The starting design was a 72-residue minibinder of four helices, modelled against the regulatory protein RecX from Rickettsiella. No binding measurements entered this work, and every structure and effect described is a prediction.

Target sequence: MIHEDGELSGNTAKNSSAKSIALNYLSRREYTQLTLQKKLLQKGISAEIIKTVLQQLIQEGLLNDIRFCEAFIANRIRQGYGPVRIIAELRQQGVNEDTIIAQLQQNESVWLDCIAKMLEKKFSSSPENLKEKHRQIHYLQYRGFRLDQIKKCIATNKI

Starting binder sequence: SRLLRALLDAEDEDDEDDDEYGREQRRELNKLPERRRLRRKLRDTGSEEAIEEYAEFLERFIREFGERFRRR

Co-folded model of the target and the binder:
């Protein structure tokens, strides 16, 4: 009988409880590896145990940054956010750059349709003057659309 | 223990986001009588068996909801 058996058994019991806490989070919404790690750290779970638990959840398909990214993008598009903001939020959530690039490949028409819907929802009509035009542009930039996208949707020209 | 307490305190955590997926997931989870029964058993006993049973329920729910939500 070796002391190592006792230590392994103790870590196994803590891993099971930590995994149950992680599953409780995952039962309520999707998380990235980074954001779930932060939640578990806030609960006082050691980084060593968290690493083991996350690896188990990934292996079991219960935690998946690619799946999170796909759903996050779809949801943000429905909410009327543009690509600049979506990219920034995904980076902050810990999604790696290759995943963001691969998943954010929507046709430009998707973004233009999104802008058009936001303009109709938030503003009742085309801008009547330059002040209103600037207000609409500012709003859409805040939502994360690029200026070149916005210009295709907000009137016309001149000026 | 502190870990058991954290497991039981799920309702203290608010989602910061306007996440449609998460709101629907929580709505479906909270409807299930088995969740309340298993949480009561966990609170009453605190046993490893109760923890394991609750974790198995959560895992089943996560898989089943994920499959349903991804349908059109």
């Amino acid at each position: 009988m070796i002391h190592e058996d006792g230590e392994l058994s103790g870590n196994t019991a803590k891993n099971s409880s930590a995994k149950s806490i992680a599953l409780n989070y995952l039962s309520r919404r999707e998380y990235t590896q980074l954001t779930l790690q932060k939640k578990l750290l806030q609960k006082g779970i050691s980084a060593e145990i968290i690493k083991t638990v996350l690896q188990q959840l990934i292996q079991e398909g219960l935690l998946n940054d690619i799946r999170f990214c796909e759903a996050f993008i779809a949801n943000r598009i429905r909410q009327g956010y543009g690509p600049v903001r979506i990219i920034a939020e995904l980076r902050q959530q810990g999604v790696n750059e290759d995943t963001i690039i691969a998943q954010l490949q929507q046709n430009e028409s998707v973004w233009l349709d999104c802008i058009a819907k936001m303009l109709e929802k938030k503003f009742s009509s085309s801008p009547e003057n330059l002040k209103e035009k600037h207000r609409q542009i500012h709003y859409l930039q805040y939502r994360g659309f690029r200026l070149d996208q916005i210009k295709k949707c907000i009137a016309t020209n001149k000026i | 223990s502190r870990l058991l307490r954290a497991l039981l305190d799920a309702e203290d955590e608010d989602d910061e986001d306007d996440d449609e997926y998460g709101r629907e997931q929580r709505r479906e989870l909270n409807k299930l009588p088995e969740r309340r029964r298993l949480r009561r058993k966990l609170r009453d006993t605190g046993s490893e068996e109760a923890i394991e049973e609750y974790a198995e329920f959560l895992e089943r729910f996560i898989r089943e909801f994920g499959e349903r939500f991804r349908r059109r």

The binder's first and fourth helices flanked a target helix, placing Leu3, Leu7, Ala55, Leu58, Phe61 and Ile62 along the target's surface from Ser17 to Ser27. From the second helix, binder Gln25 and Arg26 hydrogen-bonded to the target backbone at Leu26, Ser27 and Arg28. Binder Glu13, in an acidic loop, formed salt bridges with target Lys39 and Lys43. Some like charges also met, including binder Arg26 with target Arg28 and binder Arg70 with target Arg67. This design served as the initial baseline, the best design so far, from which each mutant was made and against which it was judged.

## L58R and R70Y

Incorporating L58R and R70Y was predicted to reduce affinity. In the fourth helix, binder Leu58 had rested against target Leu23 and Asn24. The mutant docked differently, with its Arg58 against target His138 and its Tyr70 against target Gln92. A long, charged side chain plausibly fitted the leucine's site poorly, although the two edits were not separated.

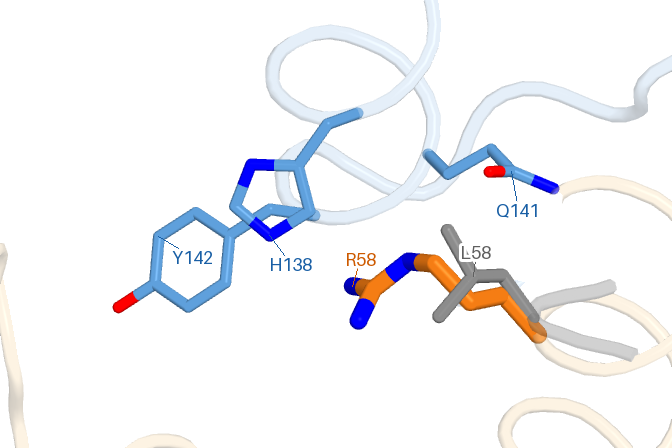
L58R near target His138, Gln141 and Tyr142, with the old binder laid onto the new pose (old side chain gray, new one orange, target residues blue). In every panel, a dashed line is a polar contact in that particular model; the text goes by what most predictions agree on, which may be fewer bonds.

## Q25F and I62P

The Q25F and I62P mutant probably bound far less strongly, and no reliable complex was predicted. Phenylalanine could not reproduce the hydrogen bonds from binder Gln25 to the target backbone. Proline, which disrupts helices, replaced an isoleucine that had nestled among target Leu23, Leu26, Ser27 and Leu62. Either change could have been enough.

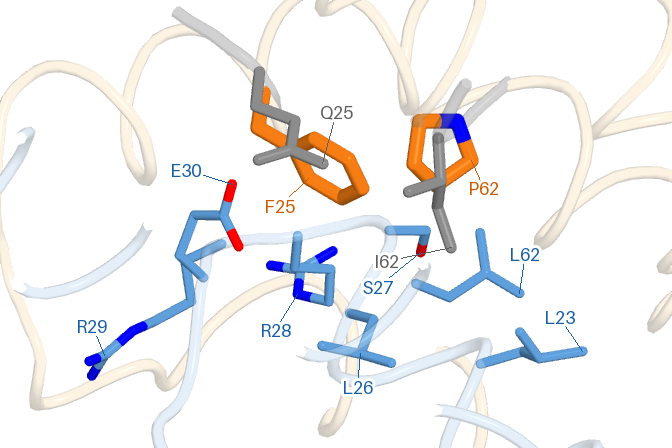
Q25F and I62P, overlaid on the earlier pose, with target Leu23, Leu26, Ser27 and Leu62.

## E20K and F61N

For E20K with F61N, the prediction was a large loss in affinity. Binder Glu20 had paired with target Arg78, and binder Phe61 had covered target Ser27. Charge reversal and the loss of an aromatic surface were both plausible causes, but the mutant's placement was too uncertain to reveal new contacts.

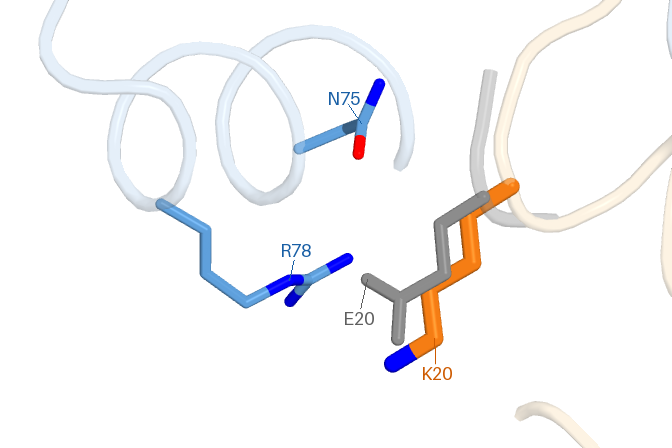
E20K, overlaid on the earlier pose, with target Asn75 and Arg78.

## Q25D and R63S

Introducing Q25D and R63S was expected to reduce affinity sharply. Both original side chains had hydrogen-bonded to the target backbone, binder Gln25 at Leu26 and Ser27, and binder Arg63 at Glu60. Aspartate lacks glutamine's donor group and serine lacks arginine's reach, which may explain why no dependable binding mode emerged.

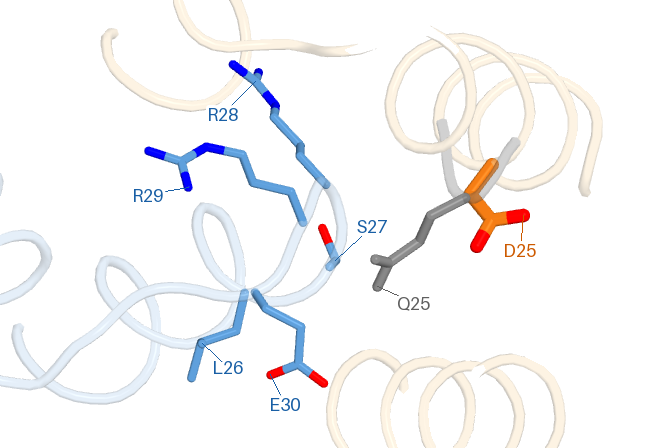
Q25D beside target residues Leu26 to Glu30.

## A10V and D14E

The A10V and D14E mutant was predicted to bind far more strongly. In the first helix, binder Ala10 had only grazed target Asn24 and Arg28, whereas valine sat against target Asn24 and Tyr25. Loop position 14 made no lasting contact with either side chain, although nearby binder Asp17 gained a salt bridge to target Arg29. Better filling by valine's two additional methyl groups was the likelier explanation, but it was not tested alone. Both edits were carried into the new baseline.

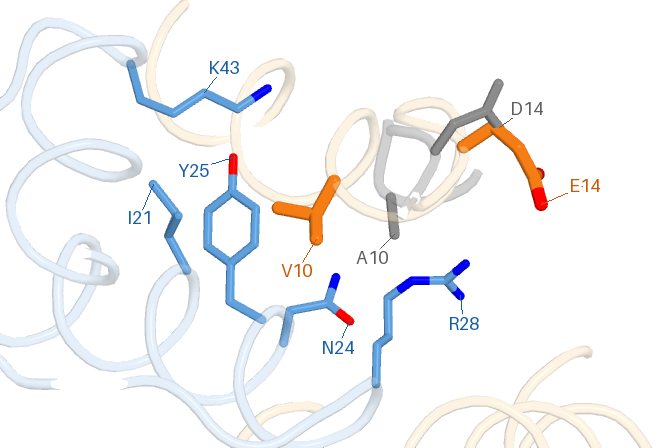
A10V and D14E with target Asn24, Tyr25 and Arg28.

## A6E and R26E

The computed result for A6E with R26E was a large loss in affinity. Binder Ala6 had lain against target Lys43, and binder Arg26 had both leaned on target Arg28 and bonded to its backbone. Glutamates might seem suited to these basic neighbours, yet the mutant found no convincing placement. The existing close fit and hydrogen bond may have mattered more than charge matching.

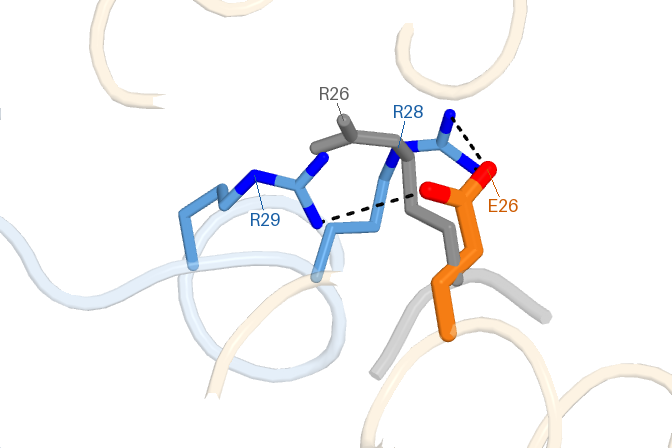
R26E with target Arg28 and Arg29.

## R2A and Q25I

Incorporating R2A and Q25I was predicted to lower affinity greatly. Binder Arg2 had been marginal to the interface, and alanine made no stable contact there. Binder Gln25 had bonded to the backbone of target Leu26, Ser27 and Arg29 in this baseline, while isoleucine merely brushed Ser27. Losing those bonds was the more apparent cause.

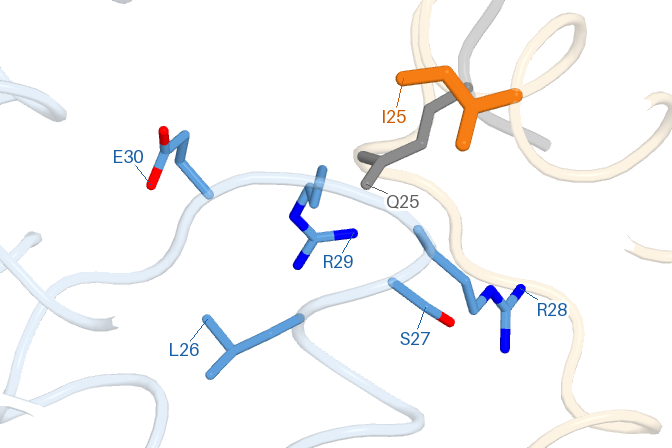
Q25I beside target residues Leu26 to Glu30.

## E11L and G22P

The E11L and G22P mutant probably bound about as strongly as the baseline, according to the prediction. Leucine gave up the contact of binder Glu11 with target Arg28, while proline, in the second helix, met target Arg29 more fully than glycine had. Elsewhere, binder Asp19 gained a hydrogen bond to target Asn75, and binder Glu13 lost its bridge to target Lys39. These changes may have cancelled, and neither edit was retained.

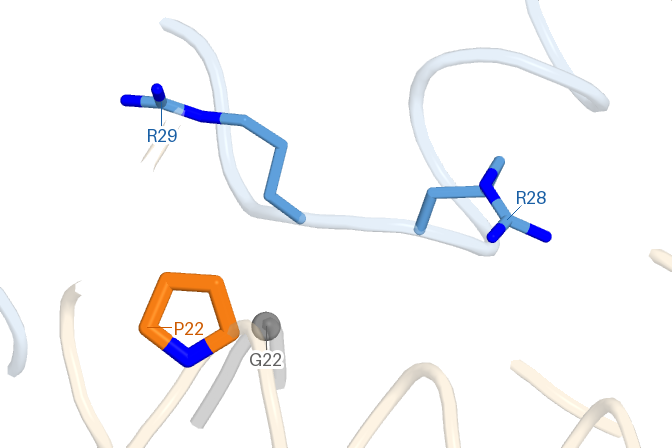
G22P with target Arg28 and Arg29.

## Q25I and A55G

For Q25I with A55G, the calculations pointed to a large loss in affinity. Isoleucine again failed to replace the glutamine's hydrogen bonds. Binder Ala55 had fitted against target Ser20, which glycine scarcely reached, and glycine may also have loosened the fourth helix.

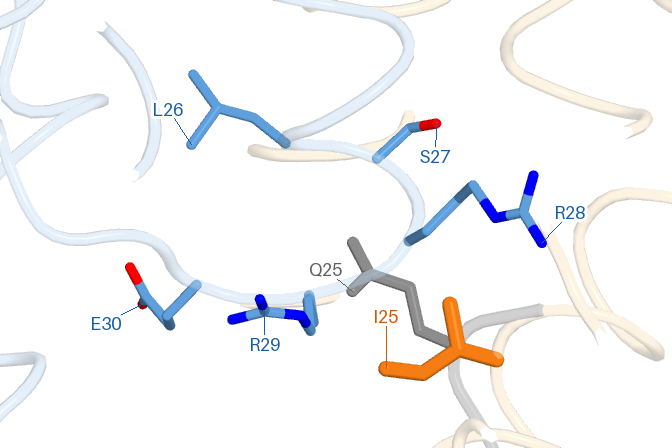
Q25I with target Leu26, Ser27, Arg28 and Arg29.

## V10F and E11Q

Introducing V10F and E11Q was expected to weaken binding greatly. Phenylalanine kept the valine's contacts with target Asn24 and Tyr25 and added Arg28, from which binder position 11 largely withdrew. The binder's loop also changed partners, as Asp12 gained a salt bridge while Glu13 and Asp17 lost theirs to target Lys43 and Arg29, respectively. The bulky ring may have disturbed its neighbours, although the loss of charge at position 11 could have contributed.

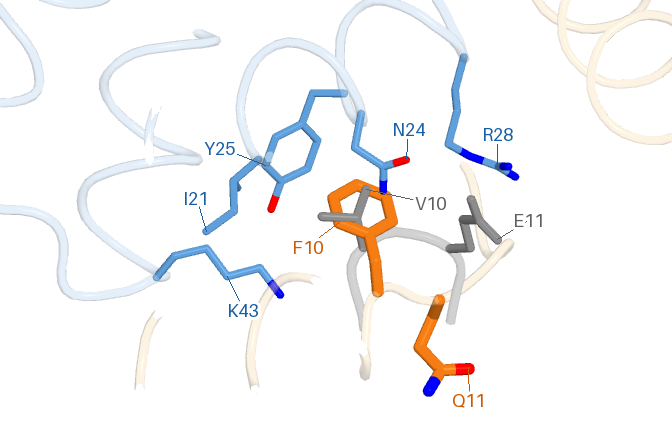
V10F and E11Q with target Asn24, Tyr25, Arg28 and Lys43.

## V10E and Q25Y

The V10E and Q25Y mutant was modelled as binding less strongly. The binder adopted another pose, in which its Glu10 had no persistent partner and its Tyr25 lay against target Tyr142. Removing both the valine's nonpolar contact and the glutamine's bonds to the backbone presumably left too little to hold the original arrangement.

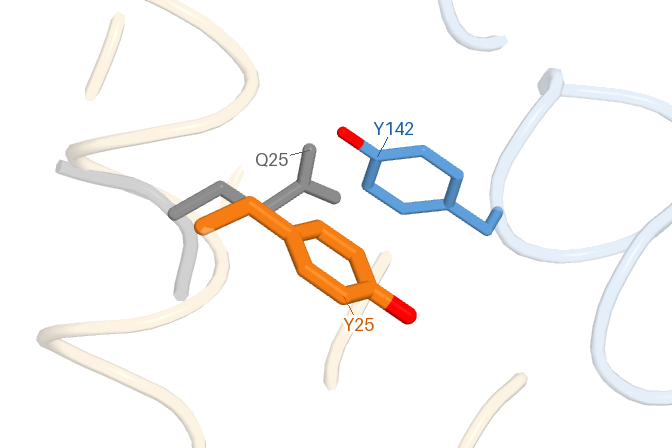
Q25Y near target Tyr142, with the old binder laid onto the new pose.

## V10S and E20D

The prediction for V10S with E20D was a loss in affinity. The small, polar serine hardly reached target Asn24 and no longer met Tyr25, and binder Leu7 also lost its hold on Asn24. Binder Asp20 formed a salt bridge with target Arg78 that the baseline's glutamate lacked, but this apparently did not compensate for the poorer packing.

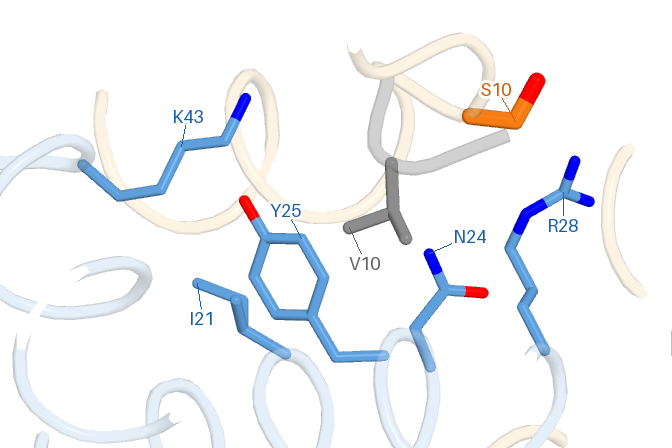
V10S with target Ile21, Asn24 and Tyr25.

## G22W and R63L

Incorporating G22W and R63L was predicted to reduce affinity severely. Tryptophan spread across target Arg29, Glu30 and Phe68, where glycine had contributed little, but binder Tyr21 lost its packing against Glu30 and binder Gln25 its bond to Arg29. Leucine preserved the contact of binder Arg63 with target Leu62, though not its hydrogen bond to the Glu60 backbone. The added surface seemingly counted for less than the interactions given up.

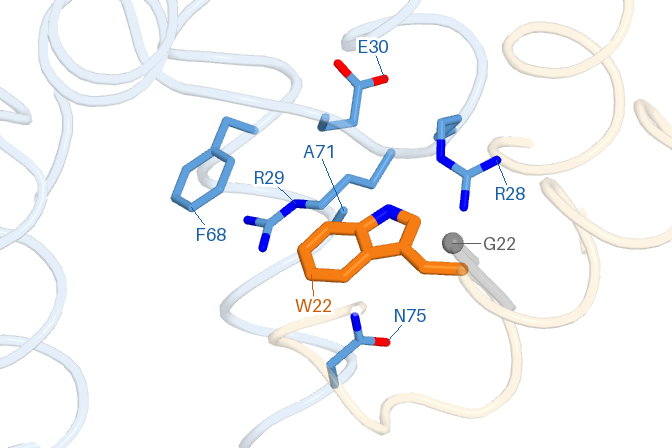
G22W with target Arg29, Glu30 and Phe68.

## R26Q and F61Y

The R26Q and F61Y mutant was expected to bind far less strongly. Glutamine removed a like-charge pairing and still hydrogen-bonded to target Arg28, but lacked the arginine's packing and its bond to the backbone. Tyrosine met target Ser27 much as phenylalanine had. Binder Leu7 and Glu11 also lost contacts, so the cost may have come from a wider shift, traceable to either edit.

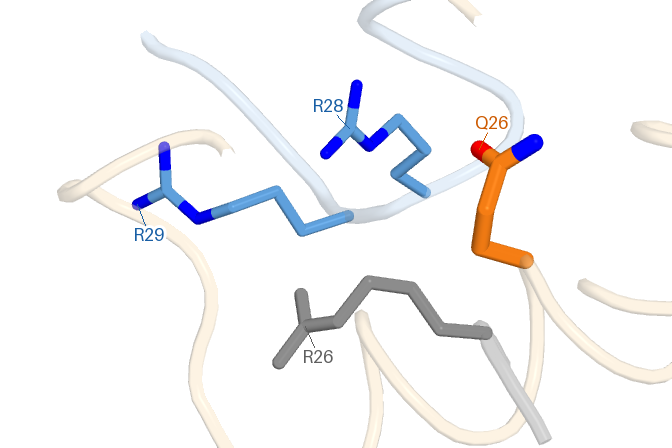
R26Q with target Arg28 and Arg29.

## R2S and R70E

For R2S with R70E, the computed outcome was a large loss in affinity. Binder Arg2 had only skimmed target Lys43 and Gly44, and glutamate at binder position 70 might have been expected to attract target Arg67. Nevertheless, the mutant could not be placed reliably. The contacts did not explain this result.

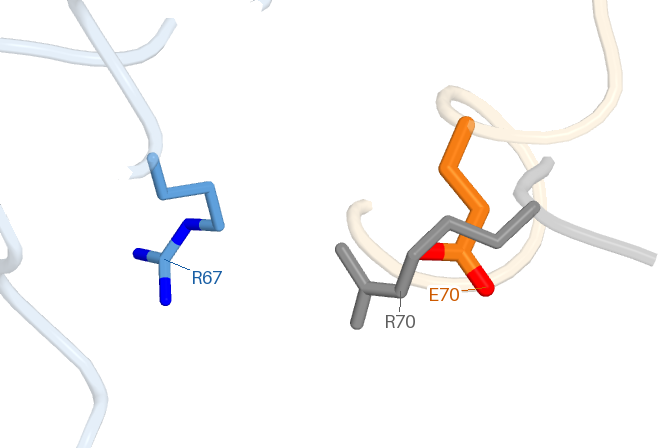
R70E, overlaid on the earlier pose, with target Arg67.

## V10A and E13D

Introducing V10A and E13D was predicted to cut affinity sharply. Binder Glu13 had hydrogen-bonded to target Tyr25 and bridged to Lys39 and Lys43. Aspartate, one methylene shorter, kept none of these bonds, although binder Asp15 took up Lys39. Alanine still contacted target Asn24 and Tyr25. Insufficient reach at position 13 was thus a likely cause, possibly compounded by the smaller side chain at position 10.

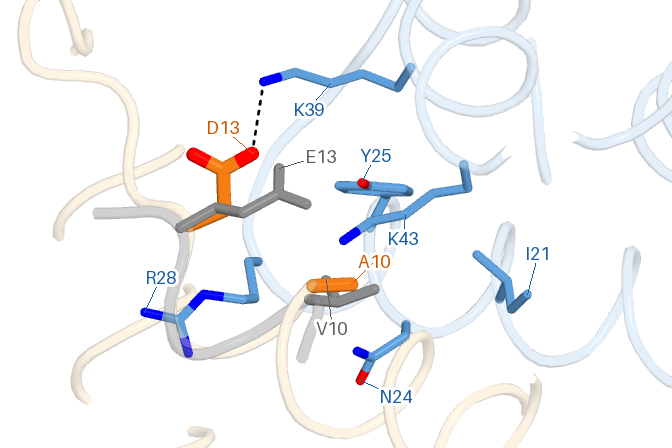
E13D and V10A with target Asn24, Tyr25, Lys39 and Lys43.

## Q25I and Y54F

The Q25I and Y54F mutant was computed to bind far less strongly. The binder was repositioned, with its Ile25 against target Tyr142 and its Phe54 just reaching target His134. Since binder Tyr54 had made only slight contact with target Asn24 in the baseline, the missing glutamine hydrogen bonds were again the more plausible cause.

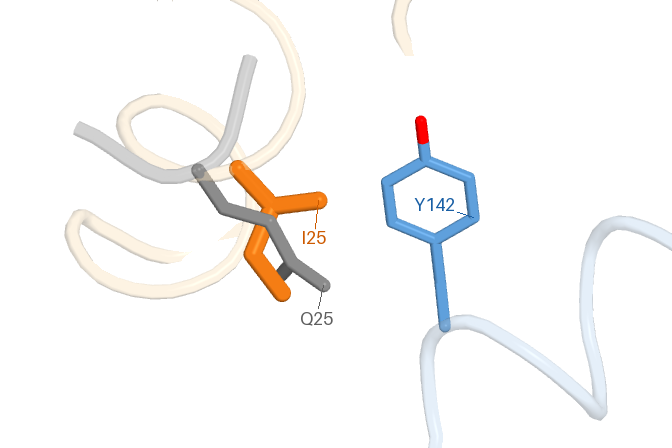
Q25I near target Tyr142, with the old binder laid onto the new pose.

## E11D and G66R

For E11D with G66R, the prediction was a gain in affinity. Binder Glu11 had simply rested on target Arg28, whereas aspartate formed a salt bridge with it and a hydrogen bond with target Asn24. In the fourth helix, where Gly66 had lacked a regular partner, arginine paired with target Glu30, bonded to the backbone of target Leu62 and lay against target Arg67 despite their shared charge. These additions evidently outweighed two lost interactions with target Arg29, though the share of each edit was unresolved. Both were retained.

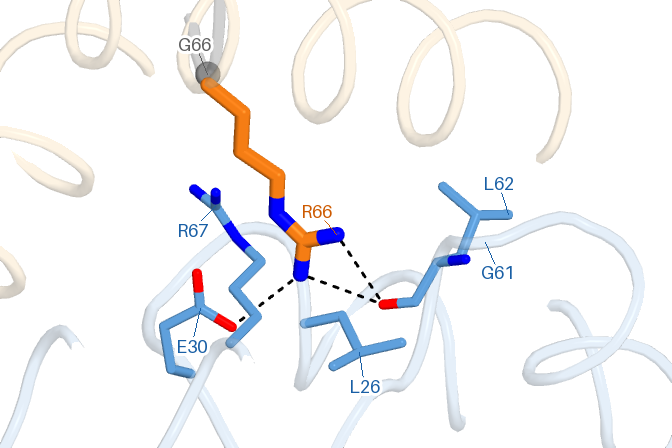
G66R with target Glu30, Leu62 and Arg67.

## The resulting design and the target's preferences

The best design overall combined A10V, E11D, D14E and G66R. Its interface was modelled with confidence, and it was predicted to bind far more strongly than the starting design.

Final binder sequence: SRLLRALLDVDDEEDEDDDEYGREQRRELNKLPERRRLRRKLRDTGSEEAIEEYAEFLERFIREFRERFRRR

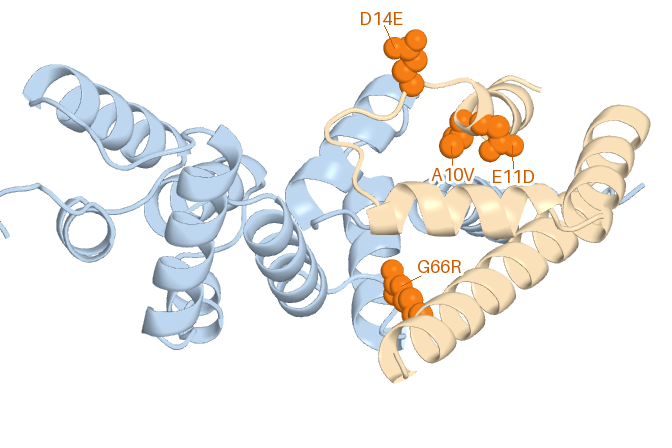
The final complex, with the target pale blue, the binder pale orange and the side chains that differ from the start as orange spheres.

Because every mutant carried two edits, preferences at single positions remained inferences. The predictions favored nonpolar side chains along the target helix, including binder Leu7, Leu58, Phe61 and Ile62, with a compact valine at position 10 against target Asn24 and Tyr25. Around this core they favored polar groups of suitable length: aspartate at binder position 11 for target Arg28, glutamate at 13 for target Tyr25, Lys39 and Lys43, and arginine at 66 for target Glu30. They also favored hydrogen-bond donors to the target backbone, namely binder Arg26, Arg63 and especially Gln25, whose replacement always accompanied weaker predicted binding.

The predictions disfavored mutants with proline, glycine or polar residues in place of the fourth helix's nonpolar contacts, with smaller, charged or aromatic side chains at position 10, or with bulk added at the expense of hydrogen bonds. They likewise gave no support to removing a binder arginine merely because it lay near a positive charge on the target.